User: The target is a bacterial group 1 truncated hemoglobin.

Target sequence: MSSLFERIGGKPAVEAAVDLFYEKVLADNRIKHFFEGVDMKRQANHQKMFLTYAFGGAPNYPGKSMRQAHQRLVDDLGLTDEHFDAVIENLGATLKELGVADDRIGEAAAIAESTRNDVLCR

Starting binder: SESVRAFFKSLSESSLKFFAKVLIYYVFYRIAYAQNGDDEDFFEFLEELSRLLSEFYRLLEEEEEEEEEEEEQ

Computed backbone of the complex, before any changes:
Amino acid sequence: MSSLFERIGGKPAVEAAVDLFYEKVLADNRIKHFFEGVDMKRQANHQKMFLTYAFGGAPNYPGKSMRQAHQRLVDDLGLTDEHFDAVIENLGATLKELGVADDRIGEAAAIAESTRNDVLCR
Amino acid sequence: SESVRAFFKSLSESSLKFFAKVLIYYVFYRIAYAQNGDDEDFFEFLEELSRLLSEFYRLLEEEEEEEEEEEEQ
């Protein structure tokens, strides 16, 4: 039984947005170093897994919190406010390329900004 | 493509904001596990992220049902 999401054609749109956002992040000199030496096949596999879960529904599994991932960013990778800023800027550029009007991008970025302290473990 | 752009132009403000939040957490998760993460940790994190995306689907469905009710007389 297909989801409502599939019936309205949202699947290709979500795939395009995810690809575009990630491509911009990989090209940004301020943050691309987090991906240096990364196996690109592993990264492509991770994206496939995300999209598979997103479109097919996920089984119920016990999961680690997003907080554990965020602690890794800060403690092991040295994530800073400046890195967060770069990601927010790339989010805005992604939405602009997808045709979202600038005022709506600003409102979406403000919501994304609200995640800053969570991501930076503050 | 034109259909992708049309989809994002038509999103309600609530759906767009929720989607932006999902994208932010997705990218930071990718950064956290880009170098030497355990793939099983990635699977477990994905389950939490996919739950957020499922709520995005519910918002879209709610908006579609409201539009259908308004068009019916």

Advisor: Every structure and binding outcome here comes from computation rather than experiment.

User: How does a candidate with the binder replacements F8V and I24W fare?

Advisor: It ranks worse than the starting design, which stays the parent. Binder Val8 keeps target Leu98 but loses Ala13 and Ala17. Binder Trp24 retains the isoleucine's partners, adds target Phe84 and Val87, and hydrogen bonds to Thr115. Nearby binder residues lose contacts, so the bulky ring may displace its helix.

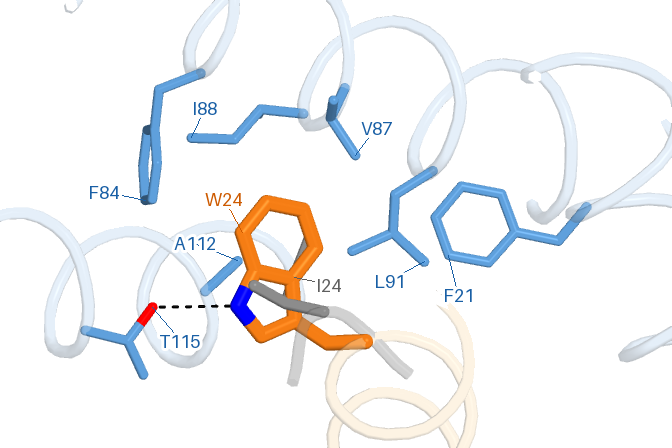
I24W beside target Phe84, Val87 and Thr115, with the old side chain gray, the new one orange and target residues blue. These views use one predicted model apiece and draw its polar contacts as dashes; the text counts only contacts that most of the models share.

User: What about K17E, A32L and D41V?

Advisor: This candidate ranks better and becomes the parent. Binder Leu32 keeps target Leu73 and trades Ala69 and a backbone hydrogen bond to Arg72 for His70 and Val74, plausibly filling more nonpolar space than alanine. Binder Glu17 keeps target Ile111 but leaves Glu107, while position 41 remains marginal. No replacement can be credited alone.

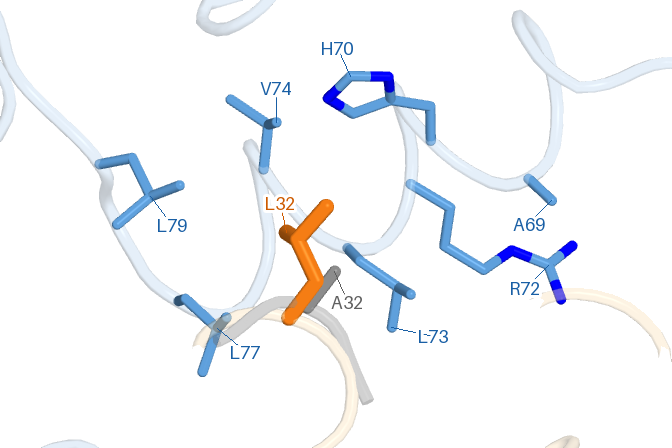
A32L among target Ala69, His70, Leu73 and Val74.

User: What do E2M and E61R do?

Advisor: The ranking is about the same, so the parent stays. Binder position 2 has no stable partner with either side chain. Binder Glu61 rests against target Leu4, whereas Arg61 only grazes Met1, suggesting that this edge contact matters little.

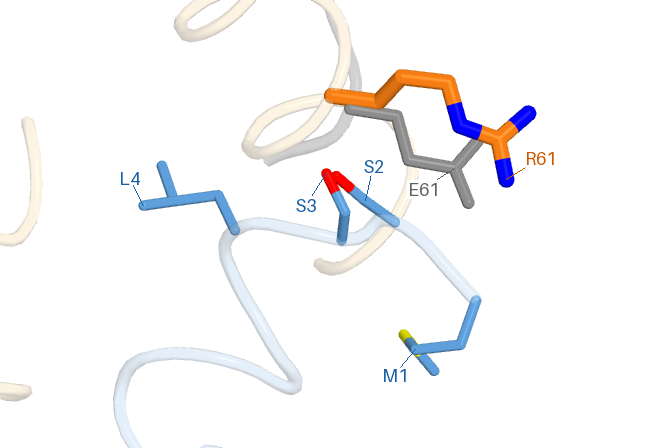
E61R near target Met1 and Leu4.

User: And L32I with D39E?

Advisor: They leave the ranking essentially level and are not kept. Binder Ile32 retains the leucine's partners and adds target Leu77 and Leu79. Binder Glu39, like the aspartate, forms a salt bridge with target Arg42 and a hydrogen bond with His46. Preserving the chemistry at both sites probably explains the tolerance.

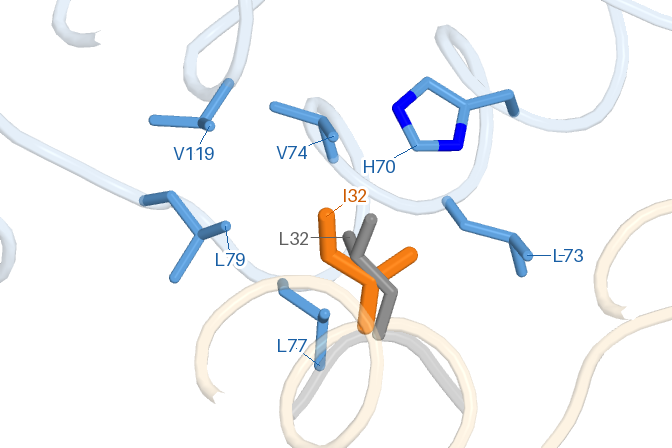
L32I with target Leu73, Val74, Leu77 and Leu79.

User: How do F8I, F28I and L53Y compare with the parent?

Advisor: The candidate is inferior by the score and is dropped. Binder Ile8 loses target Ala13 and Ala17 while picking up Val100 and Arg104. Binder Ile28 keeps target Val87 and Val119 but loses Leu79 and Phe84. Although binder Tyr53 adds target Phe5 and Phe55, that apparently cannot make up for the reach of the two missing rings.

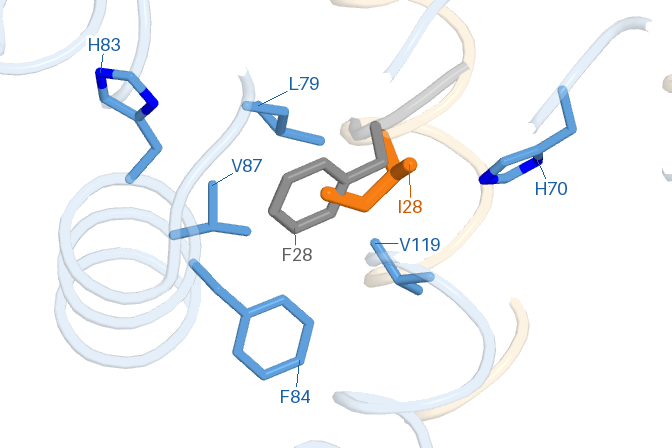
F28I amid target Leu79, Phe84, Val87 and Val119.

User: Suppose the replacements are R5D, E13Q and L60E.

Advisor: Together they are expected to hurt, and the parent stands. Binder Arg5 lies against target Leu98 and hydrogen bonds to the Glu97 backbone; aspartate is shorter and cannot donate that bond. Binder Gln13 removes a like-charge pairing with target Glu107, and binder Glu60 settles against target Leu4, but any benefit seems outweighed.

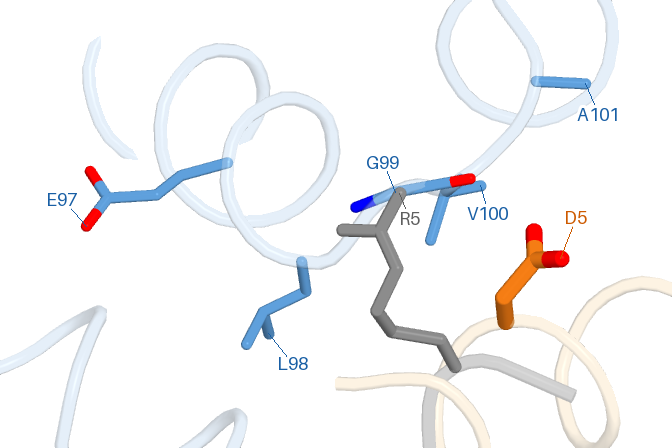
R5D next to target Glu97, Leu98 and Gly99.

User: What happens with F19I and F43L?

Advisor: The result is roughly a tie, and neither carries forward. Binder Phe19 sits on target Val14 and Ala17, while Ile19 only brushes Phe5 and Val14. Binder Leu43 keeps target Met49 and adds Tyr53. The loss and gain may cancel, or both may be minor.

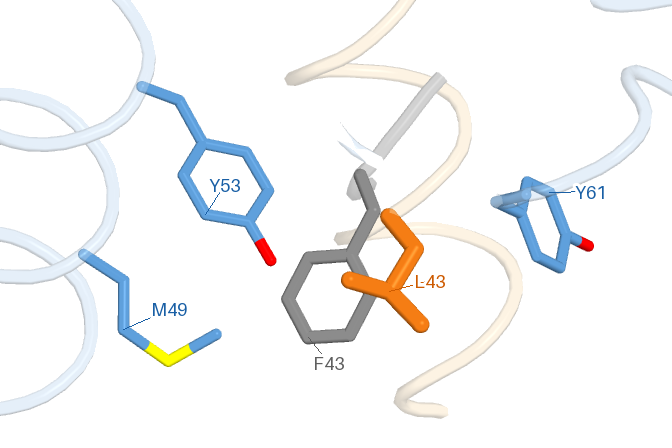
F43L beside target Met49, Tyr53 and Tyr61.

User: What about N36Y, F45Y and E61R?

Advisor: This set is superior by the score and makes the new parent. Binder Tyr45 preserves the ring contacts with target Met66 and His70, adds Ala69, and hydrogen bonds to His70. Binder Tyr36 exchanges a backbone hydrogen bond to target Arg42 for packing against Arg72 and a hydrogen bond to Asp76. Binder Arg61 has no lasting partner, so the tyrosines, each offering a ring and a hydroxyl to a partly polar surface, are the likelier contributors.

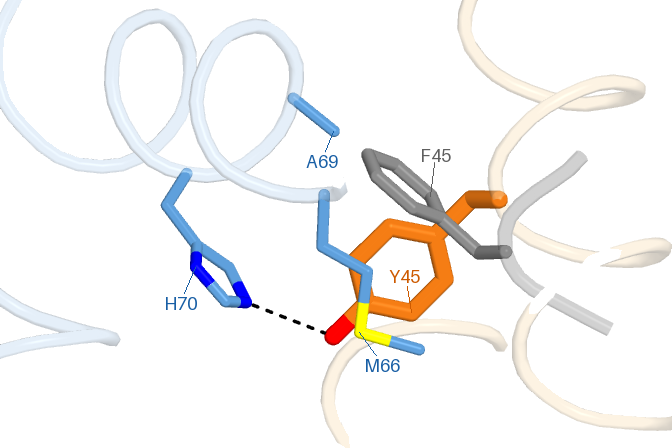
F45Y with target Met66, Ala69 and His70.

User: How does A20F with Y29W do?

Advisor: It ranks worse and is set aside. Binder Phe20 extends beyond target Ala108 to Leu91, Leu95 and Ile111, but neighboring binder Leu16 loses target Val100 and Ala108, which suggests crowding. Binder Trp29 meets target His46 and Met49, giving up the tyrosine's contact with Phe50 and its hydrogen bond to the His46 backbone.

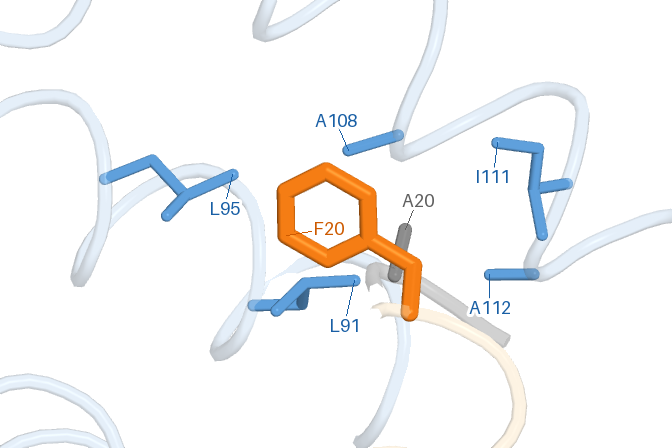
A20F among target Leu91, Leu95, Ala108 and Ile111.

User: And E2M with I31K?

Advisor: The pair is expected to help, and both enter the parent. Binder Lys31 keeps the isoleucine's contacts with target Phe34, Phe35 and Leu73, adds Leu77, and hydrogen bonds to the backbones of Phe34 and Glu36. Lysine can pack with its carbon chain while its amine reaches carbonyls. It is the more plausible cause, since binder position 2 still has no regular partner.

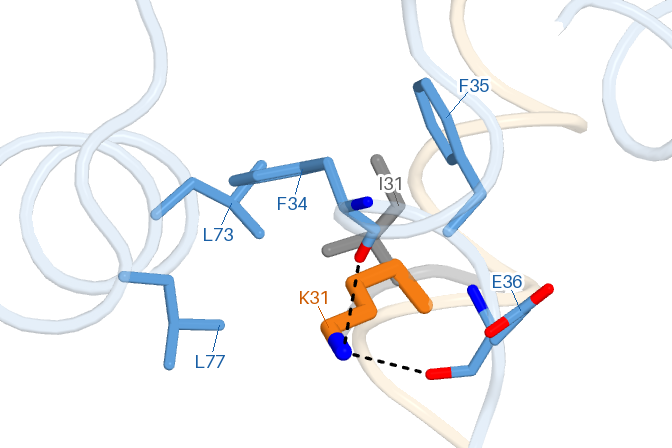
I31K beside target Phe34, Phe35, Glu36 and Leu77.

User: What comes of R30K, K31I and Y33K?

Advisor: The candidate ranks worse, leaving the parent in place. Binder Lys30 lacks the arginine's hydrogen bonds to target Gln43 and His46, and binder Ile31 gives up those to the target backbone. Binder Tyr33 lies against target Arg42, His46 and Met49, whereas Lys33 holds none of them. Any of these losses could contribute.

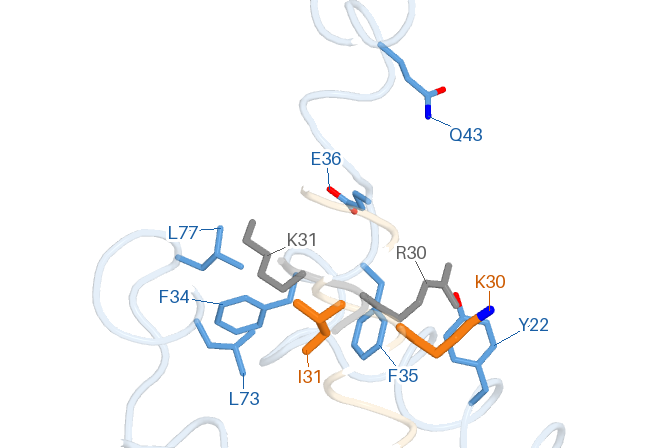
K31I and R30K near target Tyr22, Phe34, Glu36 and Gln43.

User: What if Y33K comes with R5K and E64L?

Advisor: That ranks far worse and is discarded. Binder Lys33 only skims target Met49, and its charge may be unwelcome near Arg42. Binder Lys5 keeps target Leu98 but loses the bond to the Glu97 backbone. Binder Leu64 swaps a hydrogen bond to target Ser3 for packing against Leu4 and Ile8. Each replacement thus removes a hydrogen bond, which may account for the drop.

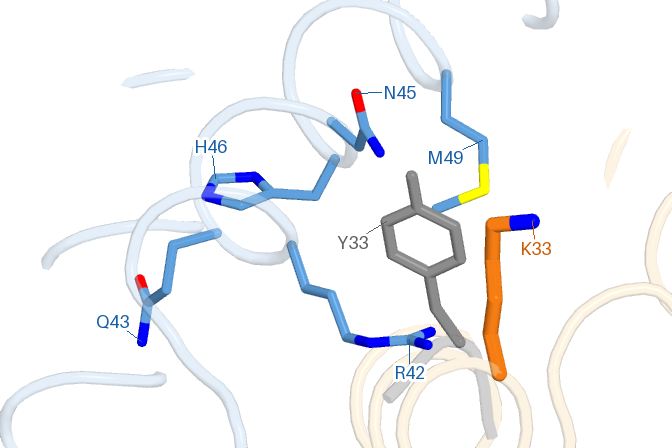
Y33K with target Arg42, His46 and Met49.

User: How about E17P, E48Q and F56A?

Advisor: They are far inferior by the score and are not adopted. The candidate cannot be placed reliably on the target, so its contacts are unknown. In the parent, binder Glu17, Glu48 and Phe56 touch target Ile111, Met66 and Val14, respectively. Proline may disrupt the binder's second helix, and alanine removes a large nonpolar surface.

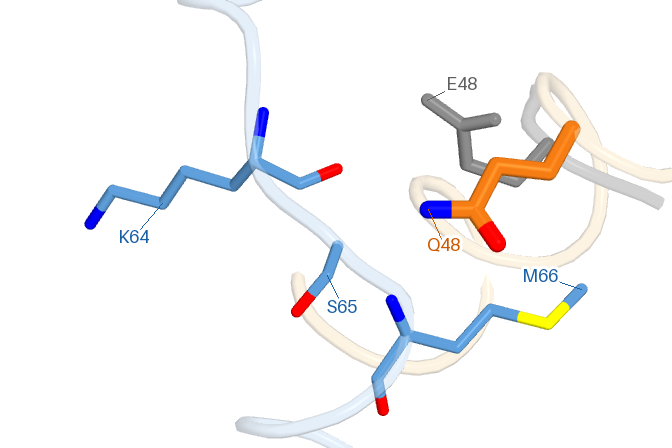
E48Q, laid onto the parent's pose, near target Lys64, Ser65 and Met66.

User: What do A6T and Y45E give?

Advisor: They are expected to hurt greatly, so the parent is retained. No dependable binding arrangement emerges. Binder Ala6 has no settled contact to lose, but binder Tyr45 engages target Met66, Ala69 and His70. Putting a charge in place of that ring is the likelier problem, though it is not tested alone.

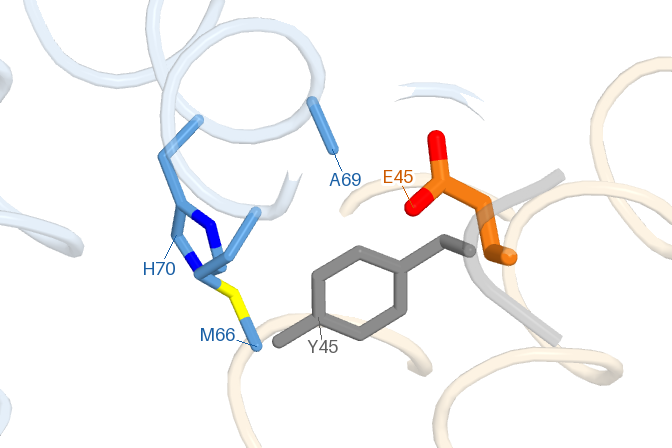
Y45E and target Met66, Ala69 and His70.

User: Where does a candidate with F8L, F42Y and L52M land?

Advisor: It ranks worse and is not kept. Binder Leu8 touches target Leu98 and Val100 but loses Ala13 and Ala17, just as valine and isoleucine do. Binder Tyr42 keeps target Met49, and binder Met52 loses only a faint contact with target Met66. The pattern suggests that phenylalanine suits binder position 8, although other replacements accompany every test.

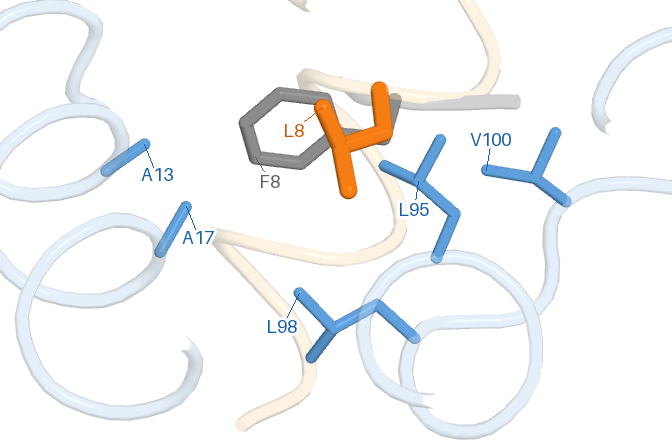
F8L among target Ala13, Ala17, Leu98 and Val100.

User: And L60F, R61L and E64V?

Advisor: By the score this is far inferior, and the parent stays. Binder Phe60 adds target Ile8 to Phe5, and binder Leu61 and Val64 both meet target Leu4. However, hydrogen bonds disappear between binder Glu64 and target Ser3, and between binder Tyr25 and target Asp118. The contacts do not fully explain so large a drop.

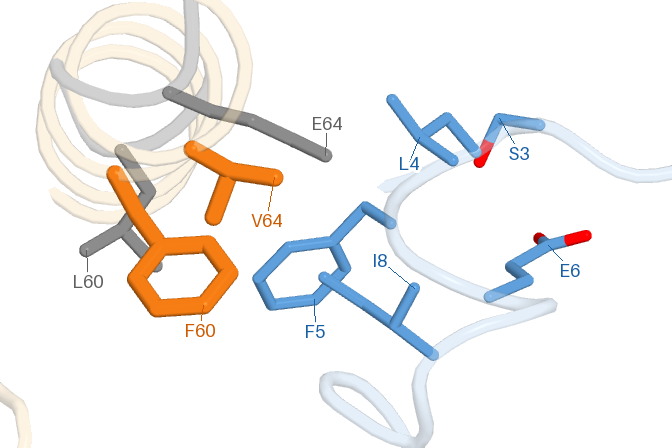
E64V and L60F beside target Ser3, Leu4, Phe5 and Ile8.

User: What is the effect of L16A, F28E and Y36G?

Advisor: The candidate ranks far worse and is dropped. Binder Ala16 loses the leucine's hold on target Leu95 and Val100. Binder Glu28 keeps only target Val119, losing Phe35, Leu73, Leu79 and Phe84, and a charge in that oily pocket is probably costly. Binder Gly36 has no side chain to offer target Arg72 or Asp76.

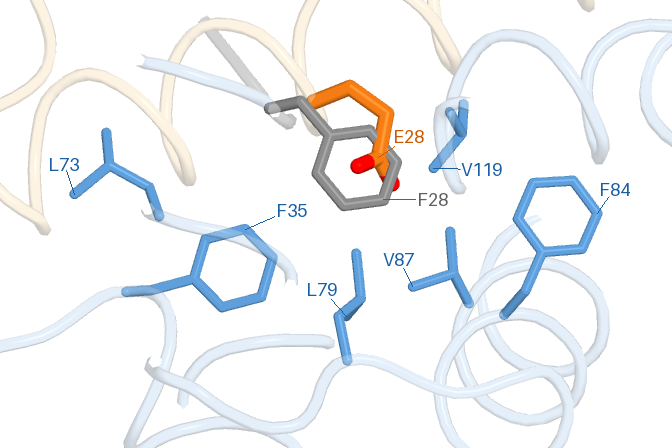
F28E amid target Phe35, Leu73, Leu79, Phe84 and Val119.

User: How do F7H, L23I and E64N fare?

Advisor: They are expected to hurt substantially, and none is kept. Binder Phe7 covers target Phe5, Gly10 and Ala13, while the more polar His7 merely brushes Ile8. Binder Asn64 loses the hydrogen bond to target Ser3. Binder Ile23 still meets target Val18, Phe21 and Leu91, so the visible losses point toward the other two replacements.

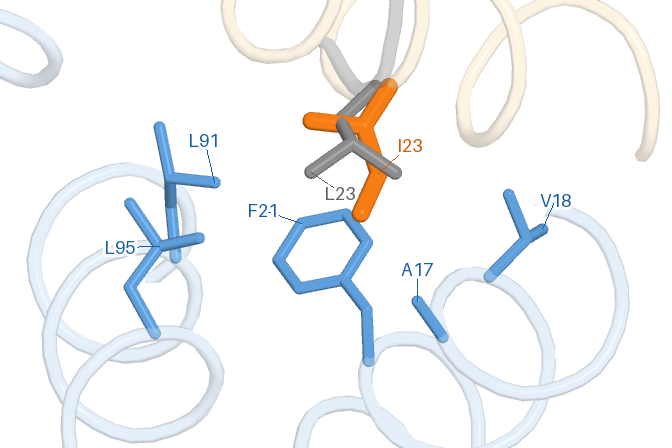
L23I with target Val18, Phe21 and Leu91.

User: What about F28L, G37W and L46Y?

Advisor: This candidate ranks far worse and does not replace the parent. Its placement is too uncertain to assign contacts. Leucine may underfill the pocket of binder Phe28, tryptophan may strain the loop at binder Gly37, and tyrosine may crowd target Met49 and Tyr53, where binder Leu46 sits.

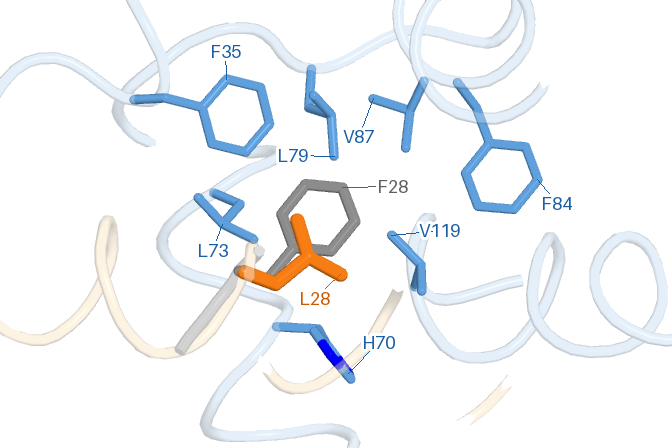
F28L near target Phe35, Leu73, Phe84 and Val119.

User: Which design is best overall?

Advisor: The current parent, carrying E2M, K17E, I31K, A32L, N36Y, D41V, F45Y and E61R. It ranks far better than the start, and its interface is predicted with confidence.

Final binder: SMSVRAFFKSLSESSLEFFAKVLIYYVFYRKLYAQYGDDEVFFEYLEELSRLLSEFYRLLREEEEEEEEEEEQ

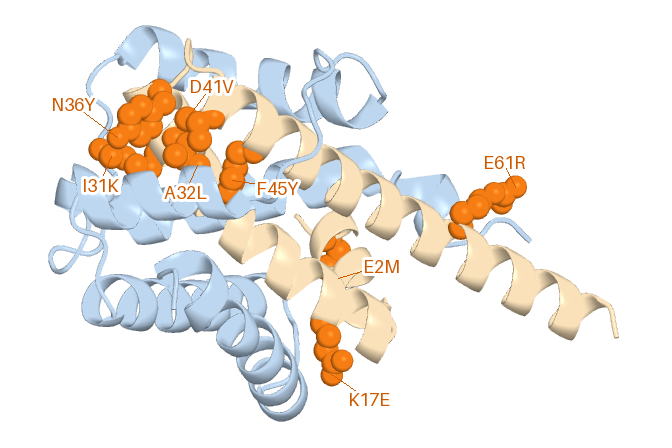
The final complex, with the target pale blue, the binder pale orange and side chains that differ from the start as orange spheres.

User: What does this target want from a binder?

Advisor: The predictions favor a nonpolar face on the binder's second helix: Leu16, a small Ala20, Leu23, Ile24, an aromatic Phe28, and leucine or isoleucine at 32. On its first helix, they favor Phe7 and Phe8 around target Ala13.

Around that core, they favor side chains that both pack and hydrogen bond. Binder Arg5, Lys31 and Tyr33 reach the target backbone, while binder Arg30, Tyr36 and Tyr45 reach target Gln43, Asp76 and His70, respectively. Binder Glu64, bonded to target Ser3, also appears worth keeping.

Because replacements come in groups, these preferences are inferred. The predictions argue against shrinking the binder's rings at 7, 8 and 28, putting charges at 28, 33 or 45, adding bulk at 20 or 24, placing proline in the second helix, or trading the third helix's polar end for extra nonpolar contact.